A partly exposed strand poses a mixed chemical problem for an antibody: its backbone offers hydrogen bonds that demand precise geometry, while its side chains intersperse greasy leucine and isoleucine with charged lysine and glutamate. Such a strand, with neighbouring loops and a short stretch of helix, forms the site on this target, a bacterial dinitrogenase iron-molybdenum cofactor biosynthesis domain-containing protein.

Target sequence: MKICLPTEGKNGLSEVVHNHFGSAKYFTIYDTSLKLIEIIKNDNEHHEHGSCNPVGSISKYNIDAIMTNGMGRRAVQKLNDDGIKVYLLDGNTVNEAIKNFETNKLTELTSENACGGHGCH

Starting antibody Fv: VH: QVQLQQSGAELVKPGASVKISCKASGVSSNGYADNWVKQRPGKGLEWIGQINLGNGKTNYNGKFKGKATLTADKSSSTAYMQLSSLSSEDSAVYFCARSPAYTEFIVLVYWGQGTSVTVSS VL: DIQMTQTTSSLSASLGDRVTISCRASQDIEKFLNWYQQKPDGTVKLLIYYADLHISGVPSRFSGSGSGTDYSLTISNLEQEDIATYFCQQAEELPVTFGGGTKLEIK

Co-folded model of the target and the binder:
Amino acid sequence: MKICLPTEGKNGLSEVVHNHFGSAKYFTIYDTSLKLIEIIKNDNEHHEHGSCNPVGSISKYNIDAIMTNGMGRRAVQKLNDDGIKVYLLDGNTVNEAIKNFETNKLTELTSENACGGHGCH
Amino acid sequence: QVQLQQSGAELVKPGASVKISCKASGVSSNGYADNWVKQRPGKGLEWIGQINLGNGKTNYNGKFKGKATLTADKSSSTAYMQLSSLSSEDSAVYFCARSPAYTEFIVLVYWGQGTSVTVSS
Amino acid sequence: DIQMTQTTSSLSASLGDRVTISCRASQDIEKFLNWYQQKPDGTVKLLIYYADLHISGVPSRFSGSGSGTDYSLTISNLEQEDIATYFCQQAEELPVTFGGGTKLEIK
């Protein structure tokens, strides 16, 4: 299983997770089978209008799940349609987020429990 | 146990082509990329290119564009490299090596046993 | 392309010794540096990735360090099975490139 974390840089396990998935400069991918991380650049890092396309950012990397601090219902649905699960991010660093994931303490976002505001659709 | 099994040694004439296979067992190819590496005595190791096993997208070392062609068969978990217009400079051991993600920040986690190619007249 | 230099092409040491293998990049590679071991039979495996990260199953006597342009692989308490050639590889930019290798022999 491959889990994509948005990161501010490329410092690996000690790197700070980024709050905004689509605007993160890098992604750190955790492979749960290998217990190994890999780092990729976010091709869409220059989104300045709050219009993030998380599917377009990761579609070419065969990701099974992402972590985020929050996401609109429509974006969650698009990811779920592509077979990608969405979890609420918990932790300040990559290492903390991975540990919290492996203890099964994370909340999965679905189209039913994602952002319920008018702007989420 | 993950294994990359390469096809056997090749003895070929100048100007011919050769196709080397790399078959994975014990791991899904989903999300992985296969890389190819050339080893000649005295020239060290050279990265030839990589292929995304999920969608067939490739990156090549510019030194090998027109020399090497990478393909993959997702259903058989087999990657291929074809070398064309062979010359004595192409005599080498060729490795396939698998990275967990298709990325420029390449980590070669699994290695095949190598395939010897000898170009002689 | 980024050039990787391993200035020591071969190295002899005794069982139980501690050795350090050096690798220098032609520019800052920001810890995107991997180490591989090639045994005399030609088999290759990953030892250390992203400068200092361990892969499962690699003995703890192998350690990586460095930053910027200068990196090292340290092997403590040398064992007979450590007879191999060690390659560094930068993963900062394509094409990824390798050092020339350091052959370790046990005397």
């Amino acid at each position: 299983m491959k889990i994509c974390l948005p990161t501010e840089g490329k410092n690996g396990l000690s790197e700070v997770v980024h709050n905004h998935f689509g605007s993160a400069k890098y992604f750190t991918i955790y492979d749960t089978s290998l217990k190994l991380i890999e780092i990729i650049k976010n091709d869409n890092e220059h989104h300045e209008h709050g219009s993030c396309n998380p599917v377009g950012s990761i579609s070419k990397y065969n990701i099974d799940a992402i972590m985020t601090n929050g996401m609109g219902r429509r974006a969650v649905q698009k990811l779920n349609d592509d077979g990608i699960k969405v979890y609420l991010l918990d932790g300040n660093t990559v290492n903390e987020a991975i540990k919290n994931f492996e203890t099964n303490k994370l909340t999965e976002l679905t189209s039913e429990n994602a952002c319920g505001g008018h702007g989420c659709h | 146990q993950v294994q990359l099994q390469q096809s056997g040694a090749e003895l070929v004439k100048p100007g011919a082509s050769v196709k080397i296979s790399c078959k994975a067992s014990g791991v899904s190819s989903n999300g992985y990329a296969d890389n190819w590496v050339k080893q000649r005595p005295g020239k060290g190791l050279e990265w030839i290119g990589q292929i995304n096993l999920g969608n067939g997208k490739t990156n090549y070392n510019g030194k090998f564009k027109g020399k090497a062609t990478l393909t993959a068969d997702k259903s058989s978990s087999t990657a291929y490299m074809q070398l064309s217009s062979l010359s004595s400079e192409d005599s080498a051991v060729y490795f396939c090596a698998r990275s967990p993600a298709y990325t420029e920040f390449i980590v070669l986690v699994y290695w095949g046993q190598g395939t010897s190619v000898t170009v002689s007249s | 392309d980024i050039q990787m230099t391993q200035t020591t092409s071969s190295l002899s040491a005794s069982l139980g010794d501690r050795v350090t293998i050096s690798c220098r990049a032609s520019q800052d590679i920001e810890k995107f540096l991997n180490w591989y071991q090639q045994k005399p039979d030609g088999t290759v495996k990953l030892l250390i990735y992203y400068a200092d990260l361990h892969i499962s199953g690699v003995p703890s006597r192998f350690s990586g360090s460095g930053s910027g342009t200068d990196y090292s692989l340290t092997i403590s308490n040398l064992e007979q099975e450590d007879i191999a050639t060690y390659f560094c590889q930068q993963a900062e930019e394509l094409p990824v490139t390798f050092g020339g290798g350091t052959k370790l022999e046990i005397k």

All structures and outcomes here come from computation, and none has been measured in an experiment. Numbering runs sequentially along each chain.

In the starting design, CDR-H3 lies along the strand. Heavy T103 hydrogen-bonds to the backbone of target I39, and heavy F105 rests against target I39, I40 and K41. Light Y49 and Y50 bond to the backbone of target I37 and I39, respectively, while light E30 and E92 form salt bridges with target K10.

## Round 1: light 54

Light H54->S ranks better than the starting design and is carried forward. The histidine, in CDR-L2, has no stable contact with the target, and the serine only grazes target K35.

The larger differences appear in CDR-H3. Heavy Y102 gains a backbone hydrogen bond to target E38 and contact with target Y61, and heavy T103 shifts its packing from target I40 to E38. Heavy P100 and A101 lose their backbone hydrogen bonds to the target. The smaller residue may help indirectly, by letting the antibody settle differently.

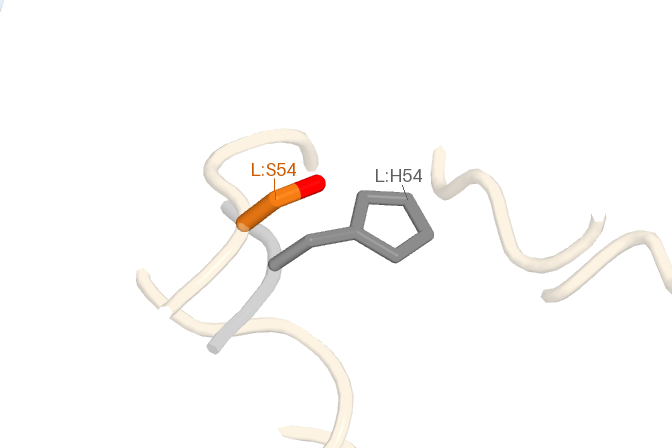
Light H54->S is shown with the old side chain gray and the new one orange; target residues, blue in close-ups, are too distant to appear here. These views use one predicted model apiece and draw its polar contacts as dashes; the text follows the consensus of the predictions, so the two can differ.

## Round 2: heavy 103 and 105

Together, heavy T103->S and F105->P rank far worse than the best design so far, and the pair is dropped. Heavy T103 lies against target E38 and bonds to the backbone of target I39, which heavy F105 also touches. The variant cannot be placed reliably on the target, so its contacts are unknown. Serine keeps the hydroxyl, whereas proline removes an aromatic ring and constrains the CDR-H3 backbone. Proline is the likelier cause, though this round cannot separate the two.

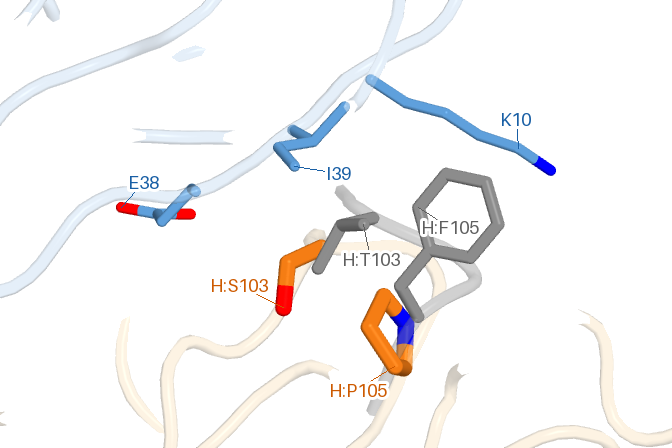
Heavy T103->S and F105->P are shown with target K10, E38 and I39.

## Round 3: heavy 102

Heavy Y102->P is far inferior by the score and is set aside. This CDR-H3 tyrosine connects two parts of the site, making a backbone hydrogen bond to target E38 on the strand while bonding to the backbone of target K60 and leaning on target Y61 in the helix. With proline, no dependable model of the complex emerges. Proline has neither the reach of tyrosine nor a backbone NH, so it plausibly gives up both connections.

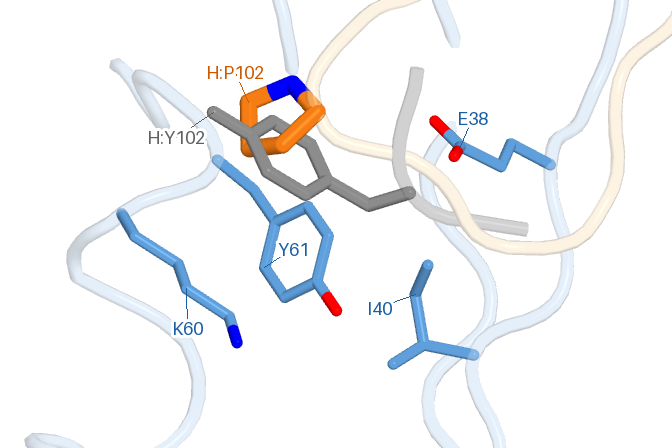
Heavy Y102->P appears beside target E38, I40, K60 and Y61.

## Round 4: heavy 103 and light 92

Combining heavy T103->S with light E92->L gives a design that ranks better, and both replacements stay. Like the threonine, heavy S103 touches target E38 and bonds to the backbone of target I39. In CDR-L3, light L92 gives up the salt bridge to target K10 and finds no lasting contact of its own.

Nearby, heavy E104 now lies against target I39 and pairs with it backbone to backbone, and heavy Y102 reaches target I40. In exchange, heavy Y102 loses its bond to target E38, and light F32 and Y50 stop packing against target I39. The new backbone pairing may outweigh these losses, but neither replacement can be credited alone. Since serine is tolerated here, suspicion for round 2 falls further on the proline.

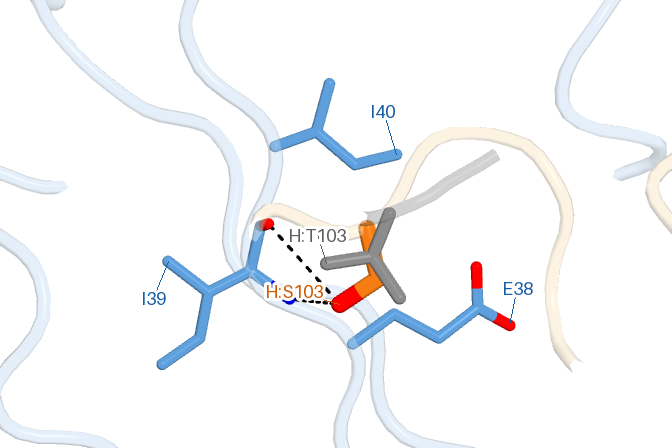
Heavy T103->S is drawn with target E38, I39 and I40.

## Round 5: heavy 102

With heavy Y102->W, the design ranks far worse, so tyrosine remains. Its ring now sits against target I40, K60 and Y61, while the tryptophan variant has no trustworthy position on the target. The larger indole may not fit between strand and helix. Taken with the proline result, this suggests a need for tyrosine's particular shape, which aromatic character alone does not supply.

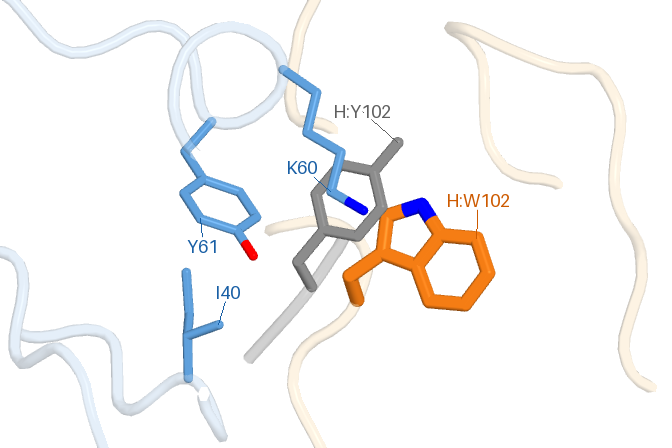
Heavy Y102->W is laid onto the earlier design's pose, next to target I40, K60 and Y61.

## Round 6: light 49 and 55

The pair light Y49->F and I55->H is far inferior by the score and is not kept. Light Y49, a framework residue beside CDR-L2, bonds to the backbone of target K35 and I37 and presses against target L36 and I37. Light I55, within that loop, touches target L34. The variant yields no reliable complex. Phenylalanine removes the hydrogen-bonding hydroxyl, and histidine puts a polar ring beside a leucine; either could account for the loss.

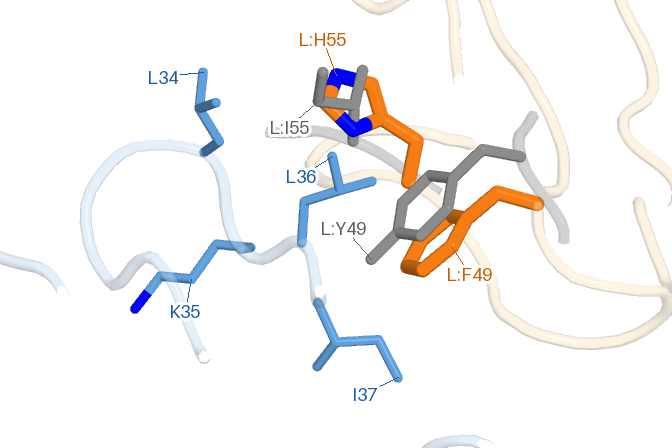
Light Y49->F and I55->H are shown along target L34, K35, L36 and I37.

## Round 7: heavy 104 and light 49

Heavy E104->P with light Y49->F ranks far worse, leaving the best design so far unchanged. The variant's placement is too uncertain to read contacts from, but both replacements threaten bonds to the strand's backbone. Proline could disrupt the pairing of heavy E104 with target I39, and phenylalanine lacks the hydroxyl that light Y49 offers to target K35 and I37. The shared replacement in this round and the previous one casts suspicion on the phenylalanine without isolating it.

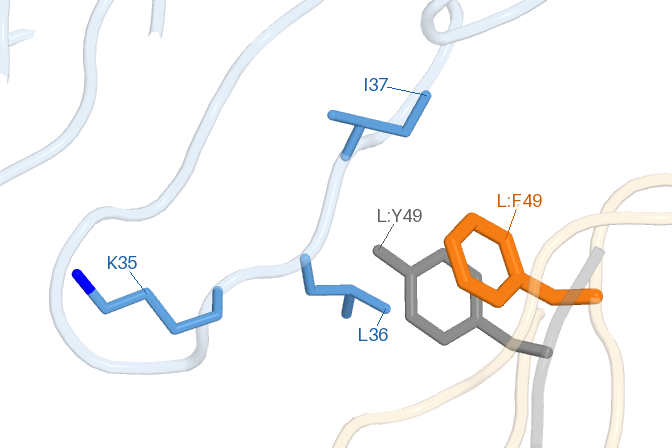
Light Y49->F appears with target K35, L36 and I37.

## Round 8: heavy 100 and light 55

A design carrying heavy P100->I and light I55->N is far inferior by the score and is discarded. Beforehand, heavy P100 rests on target E38 and light I55 on target L34; afterwards, no convincing arrangement is found. Losing the proline may loosen CDR-H3, while asparagine is a poor partner for a leucine. Both polar replacements of light I55 accompany large losses, but each comes with a second change.

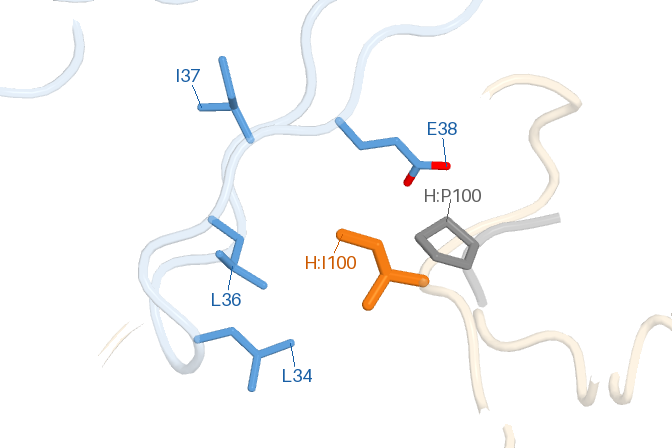
Heavy P100->I is drawn near target L34, L36, I37 and E38.

## Round 9: light 49

On its own, light Y49->R ranks far worse, and the tyrosine is retained. The variant has no reliable pose to compare with the tyrosine's hold on target K35, L36 and I37. Arginine can donate hydrogen bonds, but it is flexible and would bring a positive charge near target K35. A rigid ring ending in a hydroxyl seems to suit this spot, which would also fit the phenylalanine results.

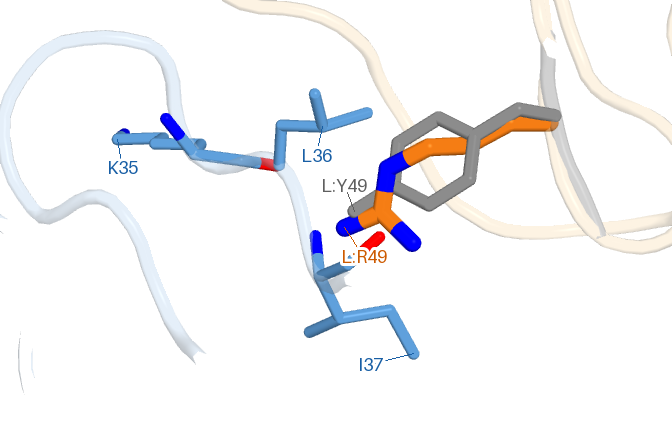
Light Y49->R is superimposed on the earlier design's pose, with target K35, L36 and I37.

## Round 10: heavy 103

By the score, heavy S103->D is far inferior, so serine stays. The serine sits against target E38 while bonding to the backbone of target I39, and the aspartate variant cannot be positioned with confidence. Its carboxylate would probably be repelled by target E38, and it cannot donate a hydrogen bond as serine and threonine can.

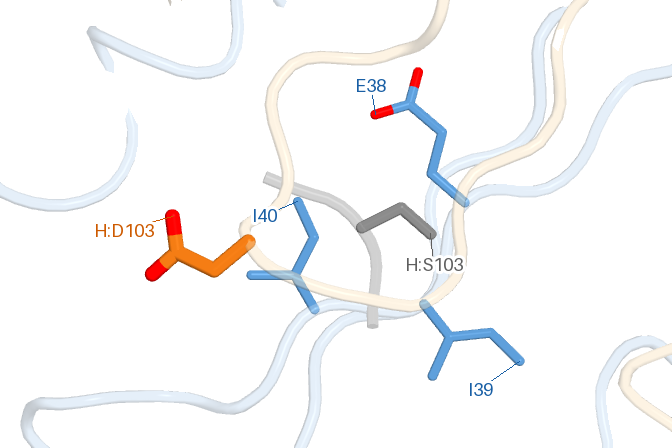
Heavy S103->D is placed on the earlier design's pose beside target E38, I39 and I40.

## Round 11: heavy 108

Heavy L108->F is superior by the score and joins the best design so far. Neither residue at this CDR-H3 position makes a persistent contact with the target. The gain at the interface lies elsewhere, where light S56 now touches target K35. The ring might support the loop or its fit against the light chain, but the contacts do not explain the improvement.

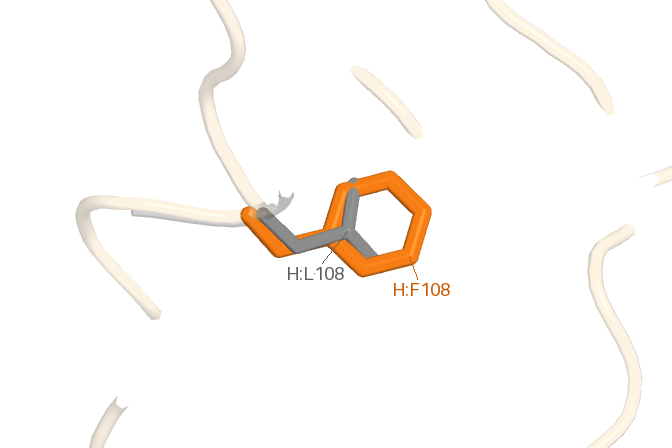
Heavy L108->F is shown with no target residue near enough to draw.

## Round 12: heavy 103 and light 50

Heavy S103->R and light Y50->E together rank far worse, and neither is adopted. Heavy S103 holds its place at target E38 and I39, while light Y50, in CDR-L2, by now bonds to the backbone of target K10 and lies against target N11. No credible complex is obtained for the variant. Although the new charges look complementary to target E38 and K10, arginine may be too large for the serine's place, and glutamate sacrifices a ring. Their separate effects are unknown.

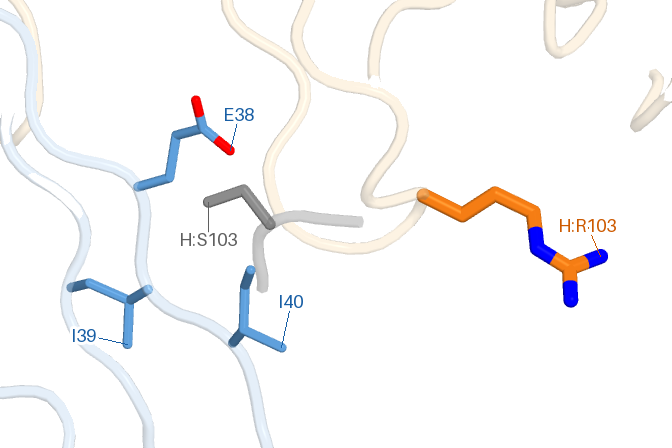
Heavy S103->R is overlaid on the earlier design's pose, alongside target E38, I39 and I40.

## Round 13: light 50

Light Y50->Q proves far inferior by the score and is dropped. Glutamine only brushes target K10, N11, G12 and I39, without the tyrosine's hydrogen bond to the backbone or its firm contact with target N11. Light F32 gains contact with target K10, while heavy N30 loses contact with target N62. The target loop appears to favor a broad ring with a well-placed hydroxyl, which neither glutamine nor glutamate provides.

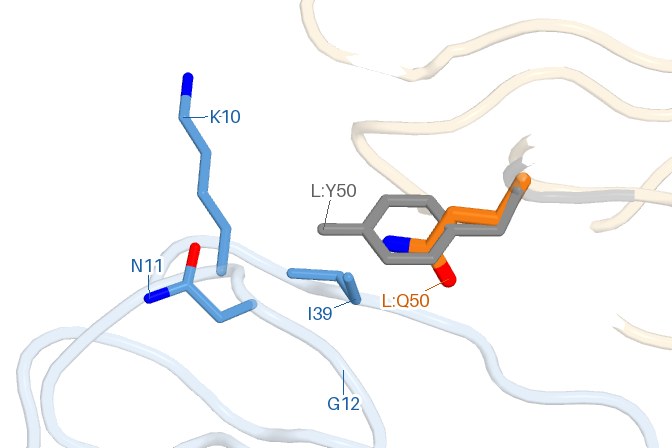
Light Y50->Q is shown with target K10, N11, G12 and I39.

## Round 14: heavy 105 and 107

The design with heavy F105->L and V107->T ranks better, and both CDR-H3 replacements are carried forward. Heavy F105 packs against target I39, whereas the leucine only skims target I37 and I39. Valine and threonine at heavy 107 are both at the margin of contact with target L36. Heavy Y102 also loses contact with target I40, and light S56 with target K35. These thinner contacts do not account for the gain, and it cannot be assigned to either replacement.

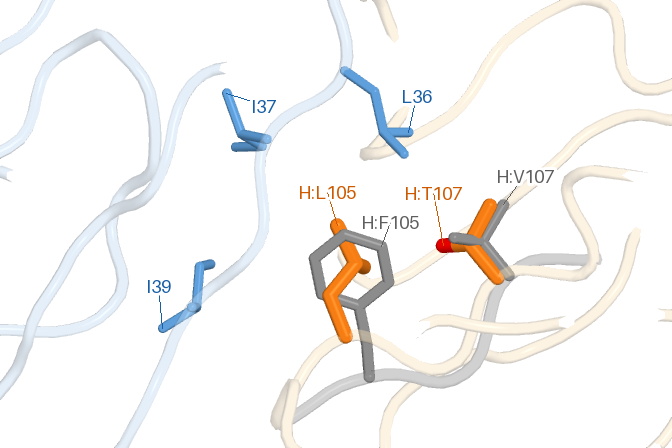
Heavy F105->L and V107->T appear with target L36, I37 and I39.

## Round 15: heavy 107

Heavy T107->E ranks far worse, so threonine is kept. The longer glutamate packs against target L36, which threonine hardly reaches, and heavy Y102 and L105 gain contact with target I40 and I39, respectively. The light chain, however, loses packing between its Y49 and target K35, its L53 and target L13, and its I55 and target L36. A charge beside a leucine may be costly and may displace the light chain, so closer contact at one position need not help the whole interface.

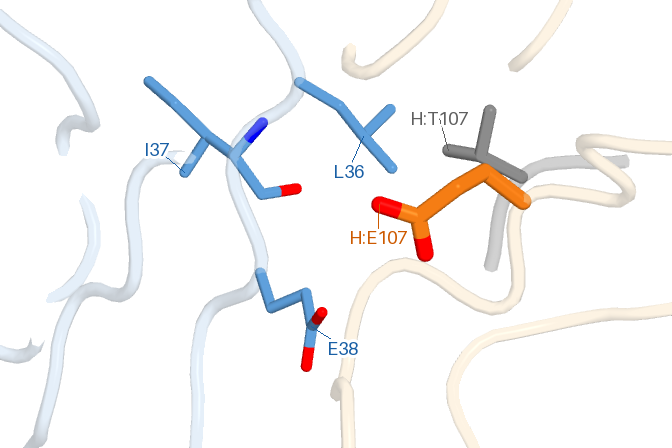
Heavy T107->E is drawn beside target L36, I37 and E38.

## Round 16: light 31

Light K31->R ranks about level with the best design so far, which keeps its lysine. Neither side chain at this CDR-L1 position engages the target steadily. Exchanging one positive residue for another outside the contact surface would be expected to matter little.

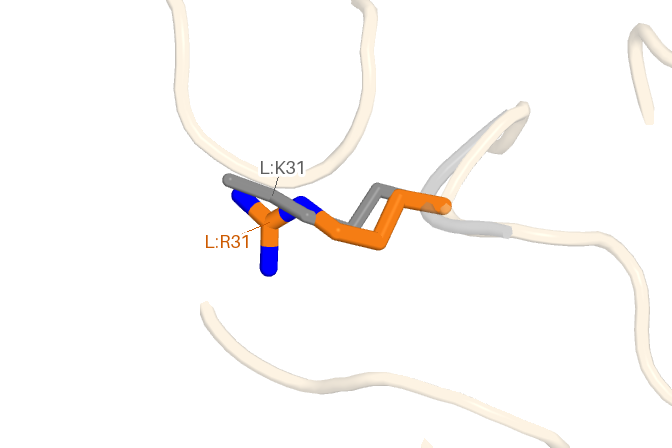
Light K31->R is shown without target residues, as none lies close enough.

## The resulting design

The best design overall is the one from round 14. It carries heavy T103->S, F105->L, V107->T and L108->F, with light H54->S and E92->L. It ranks far better than the start, and its interface is predicted with confidence.

Final sequence: VH: QVQLQQSGAELVKPGASVKISCKASGVSSNGYADNWVKQRPGKGLEWIGQINLGNGKTNYNGKFKGKATLTADKSSSTAYMQLSSLSSEDSAVYFCARSPAYSELITFVYWGQGTSVTVSS VL: DIQMTQTTSSLSASLGDRVTISCRASQDIEKFLNWYQQKPDGTVKLLIYYADLSISGVPSRFSGSGSGTDYSLTISNLEQEDIATYFCQQALELPVTFGGGTKLEIK

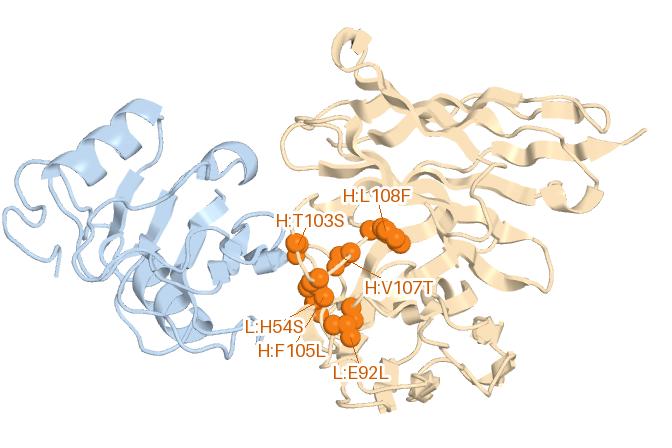
The whole final complex shows the target in pale blue and the binder in pale orange, with side chains that differ from the start as orange spheres.

The predictions favor a binder that hydrogen-bonds to the target's backbone and covers the nonpolar side chains around it. On the heavy chain, that means a small hydroxyl residue at 103 and a backbone at 104 free to pair with target I39, with tyrosine at 102 against target K60 and Y61. On the light chain, it means tyrosine at 49 for target K35 to I37, and tyrosine at 50 for the loop at target K10 to G12.

Around this core, light L53 and I55 supply aliphatic contact with target L13, L34, L36 and I37, and light S56 bonds to the backbone of target S33 and L34. Light E30 keeps its salt bridge to target K10, although the one from light E92 appears dispensable.

The predictions disfavor proline or tryptophan at heavy 102, acidic residues at heavy 103 or 107, and the replacements tried for either light-chain tyrosine. Paired changes also caution, less directly, against proline at heavy 104 or 105, arginine at heavy 103, losing heavy P100 and polar residues at light 55. The predicted gains come from conservative or peripheral replacements that preserve the core tyrosines and the hydroxyl at heavy 103.